The target is a muconolactone isomerase domain-containing protein from an unclassified member of the Chloroflexota, and the sequence used here may be just one domain of it. Its binding site spans two helical stretches and the loops beside them. The binder is a nanobody of 116 residues. All structures here are predicted, and every verdict on binding comes from computation on them, not from measurement.

Target sequence: MQFLVLTKAGTTNLPPQVMLQLVRQTFEMVLEKREPRIKQAFSFAGERAGAFIIEAGSAEELSDIVSNLPFSGVVDVSIHALTTTEQALKTIKNAEQRVAQMAPAMGR

Starting nanobody: QVQLQESGGGLVQPGGSLRLSCAASGDVSSIFQMGWYRQSPGKQRELVATILDNGKTNHVYSVKGRFTISRENAKNAWYLQMNSLKPEDTGVYYCHALLLTGAESWGQGTQVTVSS

Numbering runs sequentially along each chain and follows no antibody scheme. In the starting model, CDR1 sets Phe32 against the target's Leu14, Val18 and Leu22, and Gln33 hydrogen-bonds to its Gln25. From CDR2, Lys56, Asn58 and His59 reach the target segment between Ser67 and Ser72, while CDR3 lies along the target's Gln21. The framework takes part too: Glu46, Val60 and Tyr61 meet the target loop from Arg34 to Arg37, and Lys64 pairs with the target's Asp64. Every change below is made in the nanobody, on the running best, which begins as this design.

The first mutant changes Thr50 to Ile in CDR2, where the threonine only grazes the target's Gln25. With Ile50 in place, the target is predicted to be engaged far worse than by the running best. The model finds no convincing way to dock the mutant. So light a contact does not explain this, though the lost hydroxyl or the added bulk may disturb the nanobody's own binding face.

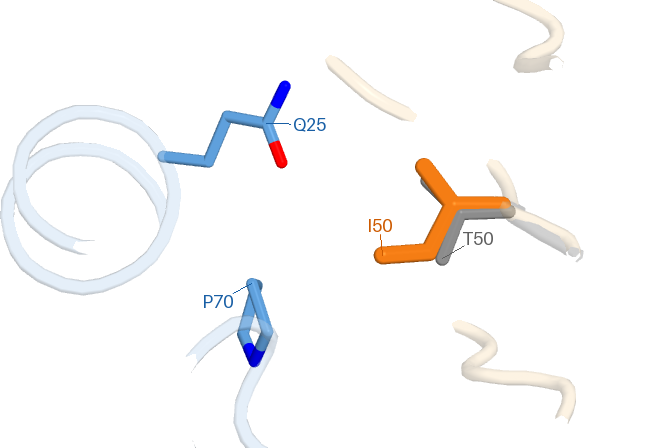
Thr50 to Ile near the target's Gln25 and Pro70, with the old side chain gray, the new one orange and target residues blue, as in all close-ups. Here and below, any dashes link polar atoms that lie close in one sampled model; the description keeps to bonds found in a majority of the models.

Two CDR3 changes come together, Thr101 to Ser and Glu104 to Gln. Thr101 brushes the target's Gln17, while Glu104 rests on its Gln21 and forms a salt bridge with its Arg24. Predicted affinity after the pair is sharply reduced. No reliable complex emerges, and the loss cannot be assigned to either change.

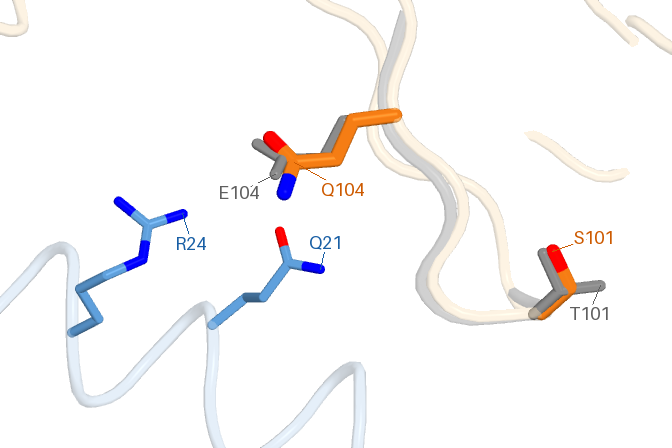
Glu104 to Gln and Thr101 to Ser, laid onto the earlier pose, with the target's Gln21 and Arg24.

Glu104 to Thr replaces that same partner of the target's Gln21 and Arg24. Taken alone, the Thr104 mutant is predicted to bind more tightly, and it becomes the running best. Threonine makes only slight contact with Gln21, the salt bridge is gone, and the backbone of the nanobody's Gly102 loses its hydrogen bond to Gln21. The contacts therefore do not account for the gain. A short, β-branched residue may simply suit this stretch of CDR3.

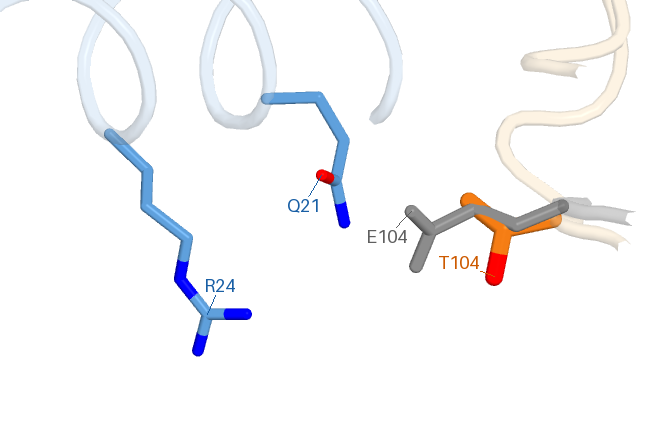
Glu104 to Thr beside the target's Gln21 and Arg24.

Gln33 to His is combined with Asn58 to Ser. Gln33 hydrogen-bonds to the target's Gln25, and Asn58 bonds to the backbone of its Asn68 while lying against Asn68 and Pro70. With both in place, modelled engagement is far worse than for the running best. The mutant has no dependable placement, and this comparison alone cannot separate the two changes.

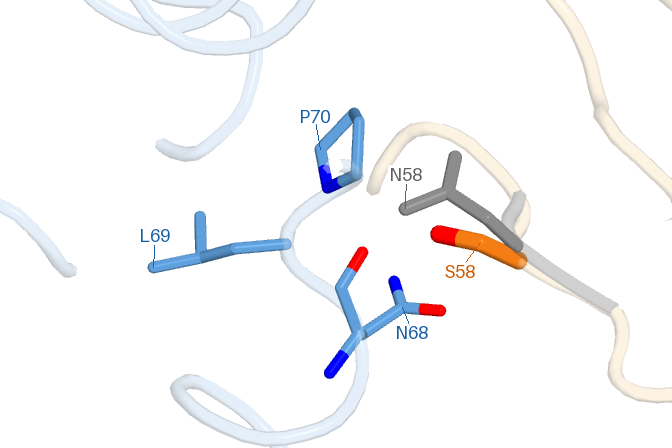
Asn58 to Ser, laid onto the earlier pose, with the target's Asn68, Leu69 and Pro70.

Thr101 to Asn alters the CDR3 residue that skims the target's Gln17. Computed affinity after this change is reduced, so Thr101 stays. Asparagine touches Gln17 just as lightly, which leaves no explanation in the contacts. An effect on loop shape is possible.

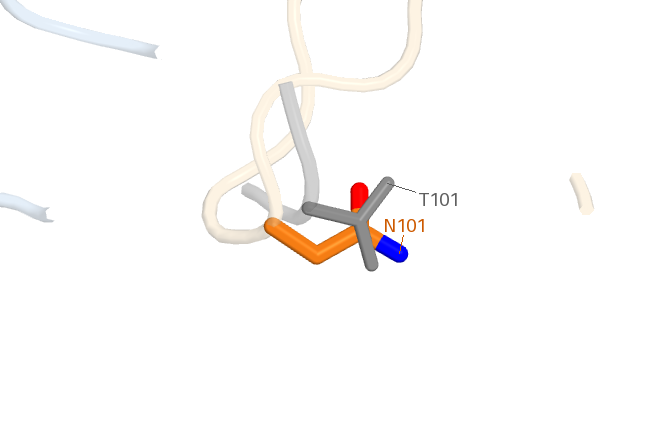
Thr101 to Asn, with no target residue close enough to be drawn.

Asn58 to Ser now appears by itself, at the position facing the target's Asn68 and Pro70. This mutant is expected to bind more tightly than the running best and takes its place. Serine keeps the hydrogen bond to the Asn68 backbone and the contact with Pro70, and the nanobody's Lys56 now settles against the target's Ser72 and Gly73. CDR2 may seat more comfortably as a result. Since Ser58 helps on its own, His33 is the likely cause of the earlier pair's loss.

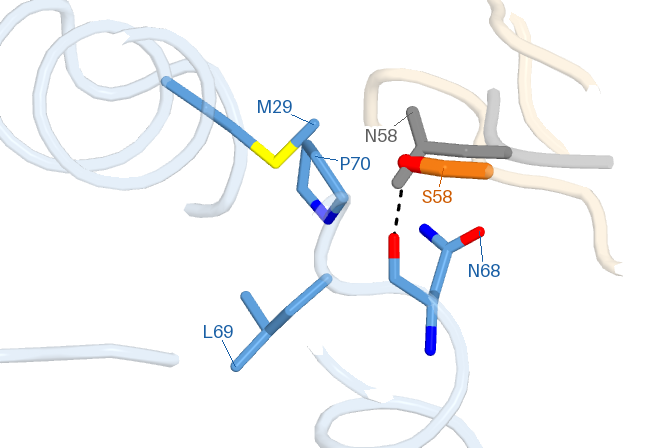
Asn58 to Ser with the target's Met29, Asn68, Leu69 and Pro70.

Gly102 to Tyr puts a ring on a CDR3 residue that lightly touches the target's Gln17 and Val18. With Tyr102 in place, the target is predicted to be engaged far worse than by the running best. No trustworthy pose is found. The loop may pass too close to the helix to leave room for a side chain, or it may need backbone angles that glycine adopts most easily.

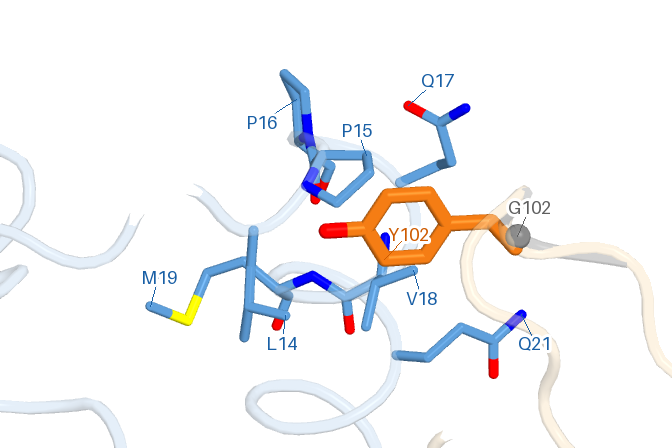
Gly102 to Tyr, laid onto the earlier pose, with target residues including Gln17, Val18 and Gln21.

Phe32 to Thr shrinks the CDR1 side chain that sits against the target's Leu14, Val18 and Leu22. Predicted affinity after the change is greatly reduced, and the model cannot place the nanobody with confidence. These three aliphatic residues form a hydrophobic patch, which a phenyl ring can cover and a short, partly polar threonine probably cannot.

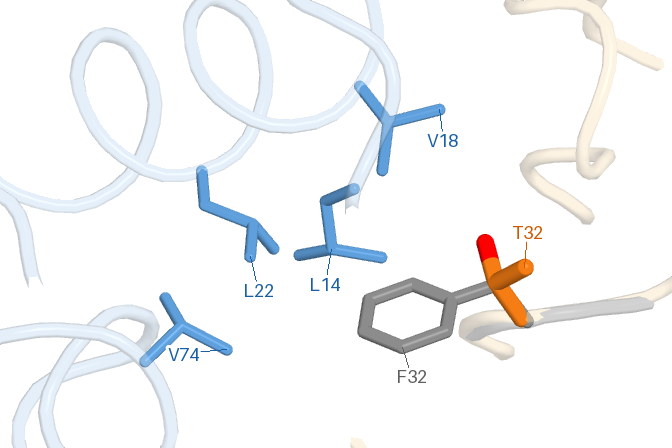
Phe32 to Thr, laid onto the earlier pose, with the target's Leu14, Val18, Leu22 and Val74.

His59 to Asn is paired with Gly102 to Gln. His59 makes a backbone hydrogen bond to the target's Asn68, and Gly102 passes close to its Gln17 and Val18. The double mutant is expected to bind far less tightly than the running best, and its docking is uncertain. Asparagine could in principle keep a backbone bond, so suspicion falls on the lost glycine, but neither change is isolated.

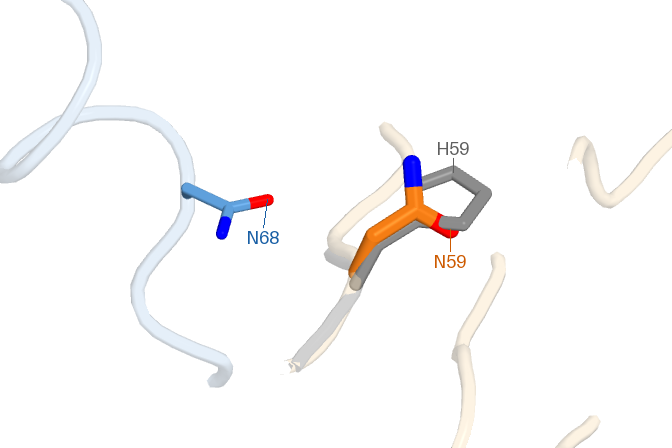
His59 to Asn, laid onto the earlier pose, beside the target's Asn68.

In CDR2, Leu52 to Phe comes with Ser58 to Ile. Leu52 hardly reaches the target's Leu22, while Ser58 bonds to the backbone of its Asn68 and contacts its Pro70. With both in place, the target is engaged better in the prediction, and this mutant becomes the running best. Phe52 lies against Leu22 and Pro70, and Ile58 against Asn68 and Pro70. The nanobody's Leu47 also gains a backbone hydrogen bond to the target's Arg34. The serine's hydrogen bond is lost, as is the packing of Lys56 against the target's Ser72 and Gly73. Burying more nonpolar surface around Pro70 plausibly outweighs those losses, although the credit belongs to the pair.

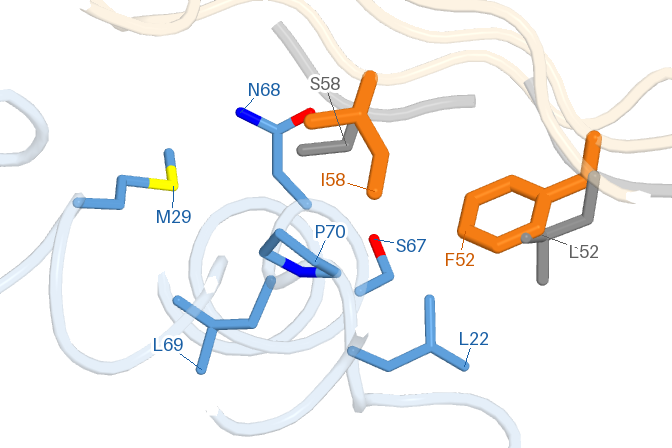
Leu52 to Phe and Ser58 to Ile with target residues including Leu22, Asn68 and Pro70.

Phe32 to Trp and Leu100 to Gly both concern the hydrophobic patch. Phe32 covers the target's Leu14, Val18 and Leu22, and Leu100 skirts its Leu14, Pro15 and Val18. Computed affinity after the pair is much reduced, with no credible complex. The indole may be too large, or the glycine may loosen CDR3 and uncover the edge of the patch.

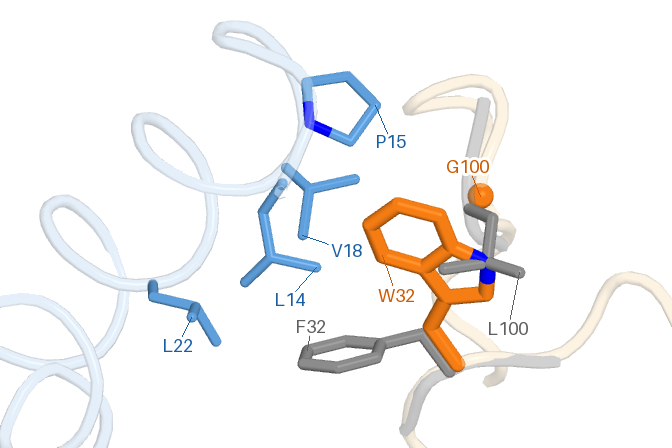
Phe32 to Trp and Leu100 to Gly, laid onto the earlier pose, with the target's Leu14, Pro15, Val18 and Leu22.

Gln33 to Arg is joined by Thr104 to Ser. Gln33 is the hydrogen-bond partner of the target's Gln25, and Thr104 just reaches its Gln21. This mutant is predicted to bind far less tightly than the running best and finds no clear position on the target. A long, charged arginine may not fit where the neutral amide does, though the serine could also contribute.

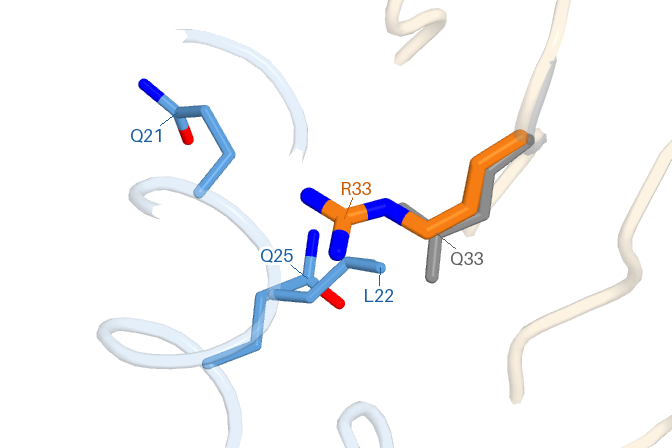
Gln33 to Arg, laid onto the earlier pose, with the target's Gln21, Leu22 and Gln25.

Thr104 to Trp enlarges the residue lying lightly against the target's Gln21. With Trp104 in place, modelled engagement is far worse than for the running best. No reliable pose results, perhaps because the indole crowds Gln21 or distorts CDR3.

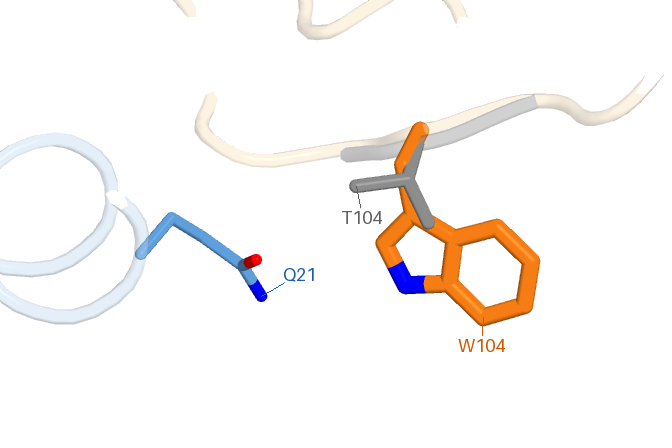
Thr104 to Trp, laid onto the earlier pose, beside the target's Gln21.

Ile58 to Tyr alters the CDR2 side chain resting on the target's Asn68 and Pro70. Predicted affinity after the change is sharply reduced. Tyrosine keeps both contacts and extends to the target's Met29, so the cause is not a missing contact. The ring may be too large for a space that accepts asparagine, serine and isoleucine.

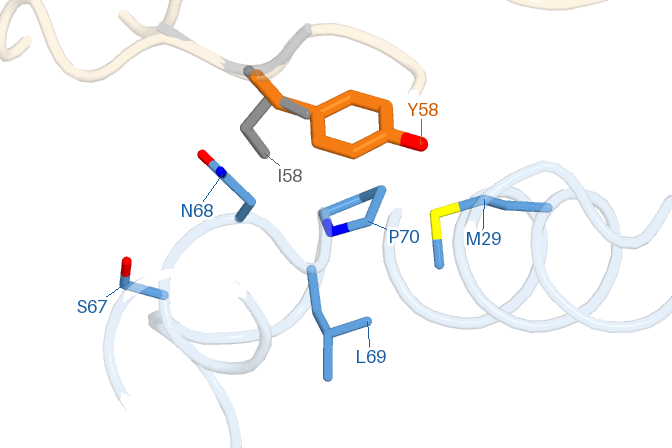
Ile58 to Tyr with target residues including Met29, Asn68 and Pro70.

Thr104 to Arg brings a positive charge to the position that grazes the target's Gln21. The Arg104 mutant is expected to bind far less tightly than the running best, and the model offers no firm docking. The original glutamate paired with the target's Arg24, so an arginine here may be repelled by it, besides being bulky.

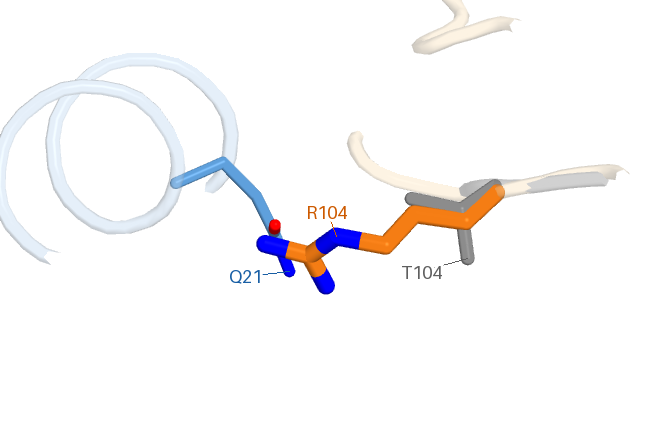
Thr104 to Arg, laid onto the earlier pose, beside the target's Gln21.

Leu100 to Phe changes the CDR3 residue in faint contact with the target's Leu14, Pro15 and Val18. With Phe100 in place, the target is predicted to be engaged about as well as by the running best, and Leu100 is kept. The ring sits more firmly on Leu14 but no longer reaches the other two, apparently an even trade at the rim of the patch.

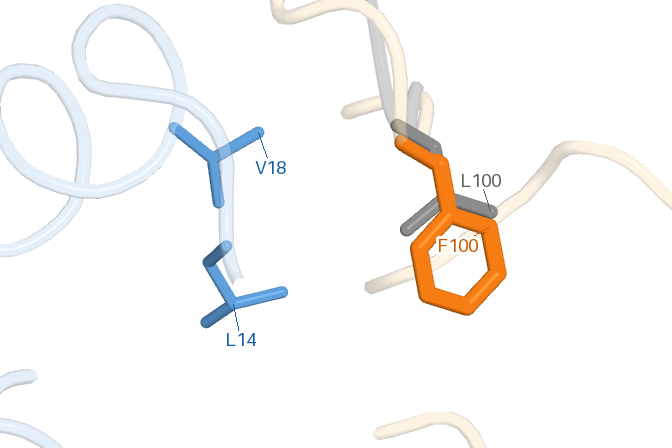
Leu100 to Phe with the target's Leu14 and Val18.

Phe32 to Ser accompanies Gly102 to Ala. Phe32 lies on the target's Leu14, Val18 and Leu22, and Gly102 runs close to its Gln17, Val18 and Gln21. Computed affinity after the pair is greatly reduced, and the placement is unreliable. Given the Thr32 result, losing the ring could be enough, so little can be concluded about alanine at 102.

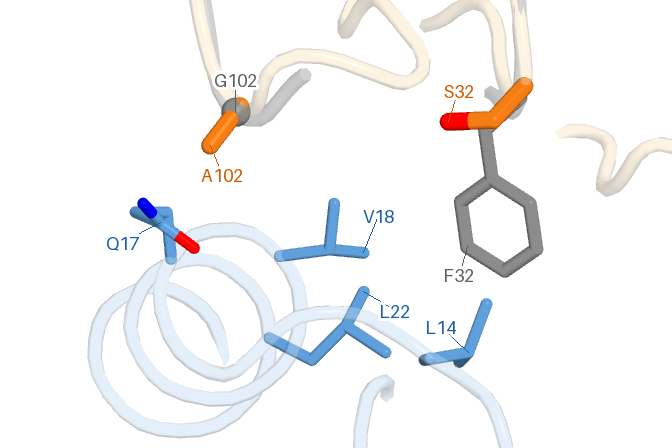
Phe32 to Ser and Gly102 to Ala, laid onto the earlier pose, with the target's Leu14, Gln17, Val18 and Leu22.

Phe52 to Asp replaces the ring that spans the target's Leu22 and Pro70. Taken alone, this change is predicted to leave binding far weaker than for the running best. Aspartate holds no consistent contact with the target, the nanobody shifts, and its Lys56 loses the hydrogen bond to the target's Ser67 backbone. A carboxylate is costly to bury against nonpolar residues, which probably explains the movement.

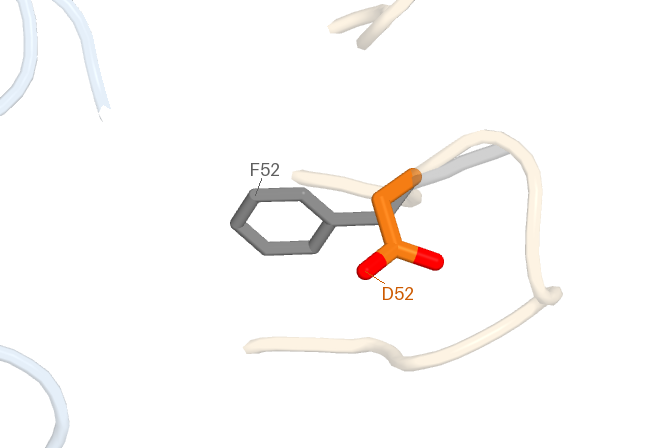
Phe52 to Asp, with the earlier binder laid onto the new pose and no target residue close enough to be drawn.

The best design overall carries Leu52 to Phe, Asn58 to Ile and Glu104 to Thr. It is predicted to bind far better than the starting nanobody, and its interface is modelled with confidence.

Final nanobody: QVQLQESGGGLVQPGGSLRLSCAASGDVSSIFQMGWYRQSPGKQRELVATIFDNGKTIHVYSVKGRFTISRENAKNAWYLQMNSLKPEDTGVYYCHALLLTGATSWGQGTQVTVSS

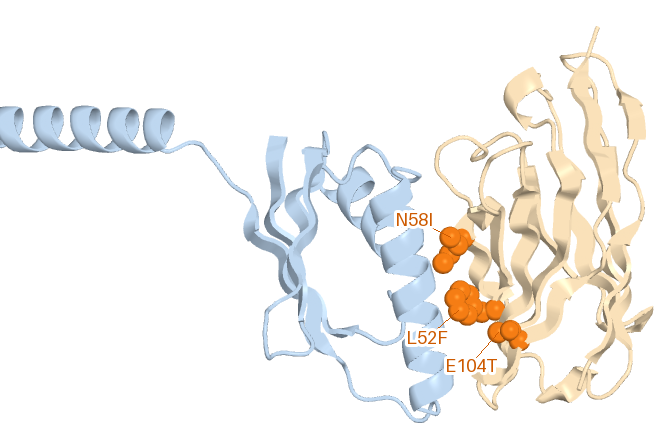
The whole final complex, with the target pale blue, the nanobody pale orange and the side chains that differ from the start as orange spheres.

The predictions favor a binder that covers the target's nonpolar surface with side chains of the right size. That means Phe32 on the target's Leu14, Val18 and Leu22, and Phe52 together with Ile58 around its Pro70. Small polar residues at 32, aspartate at 52 and tyrosine at 58 are disfavored. At the rim, binder position 100 takes leucine or phenylalanine about equally.

Along the target helix bearing Gln21 and Gln25, the predictions favor keeping the binder's Gln33 and Gly102, since every mutant that replaces either fares far worse, although mostly alongside a second change. Threonine is preferred to isoleucine at 50 and to asparagine at 101. At 104 it beats even the salt-bridging glutamate, and tryptophan and arginine are to be avoided.

The rest of the modelled interface lies where the binder's Lys56 and His59 meet the target's Ser67, Asn68 and Ser72, and where its Leu98 meets Gln21. In the framework, Glu46, Leu47, Val60 and Tyr61 hold the target's Arg34 loop, and Lys64 pairs with its Asp64. None of these residues is changed on its own, so their individual worth is unknown, but the design that the predictions favor keeps them all.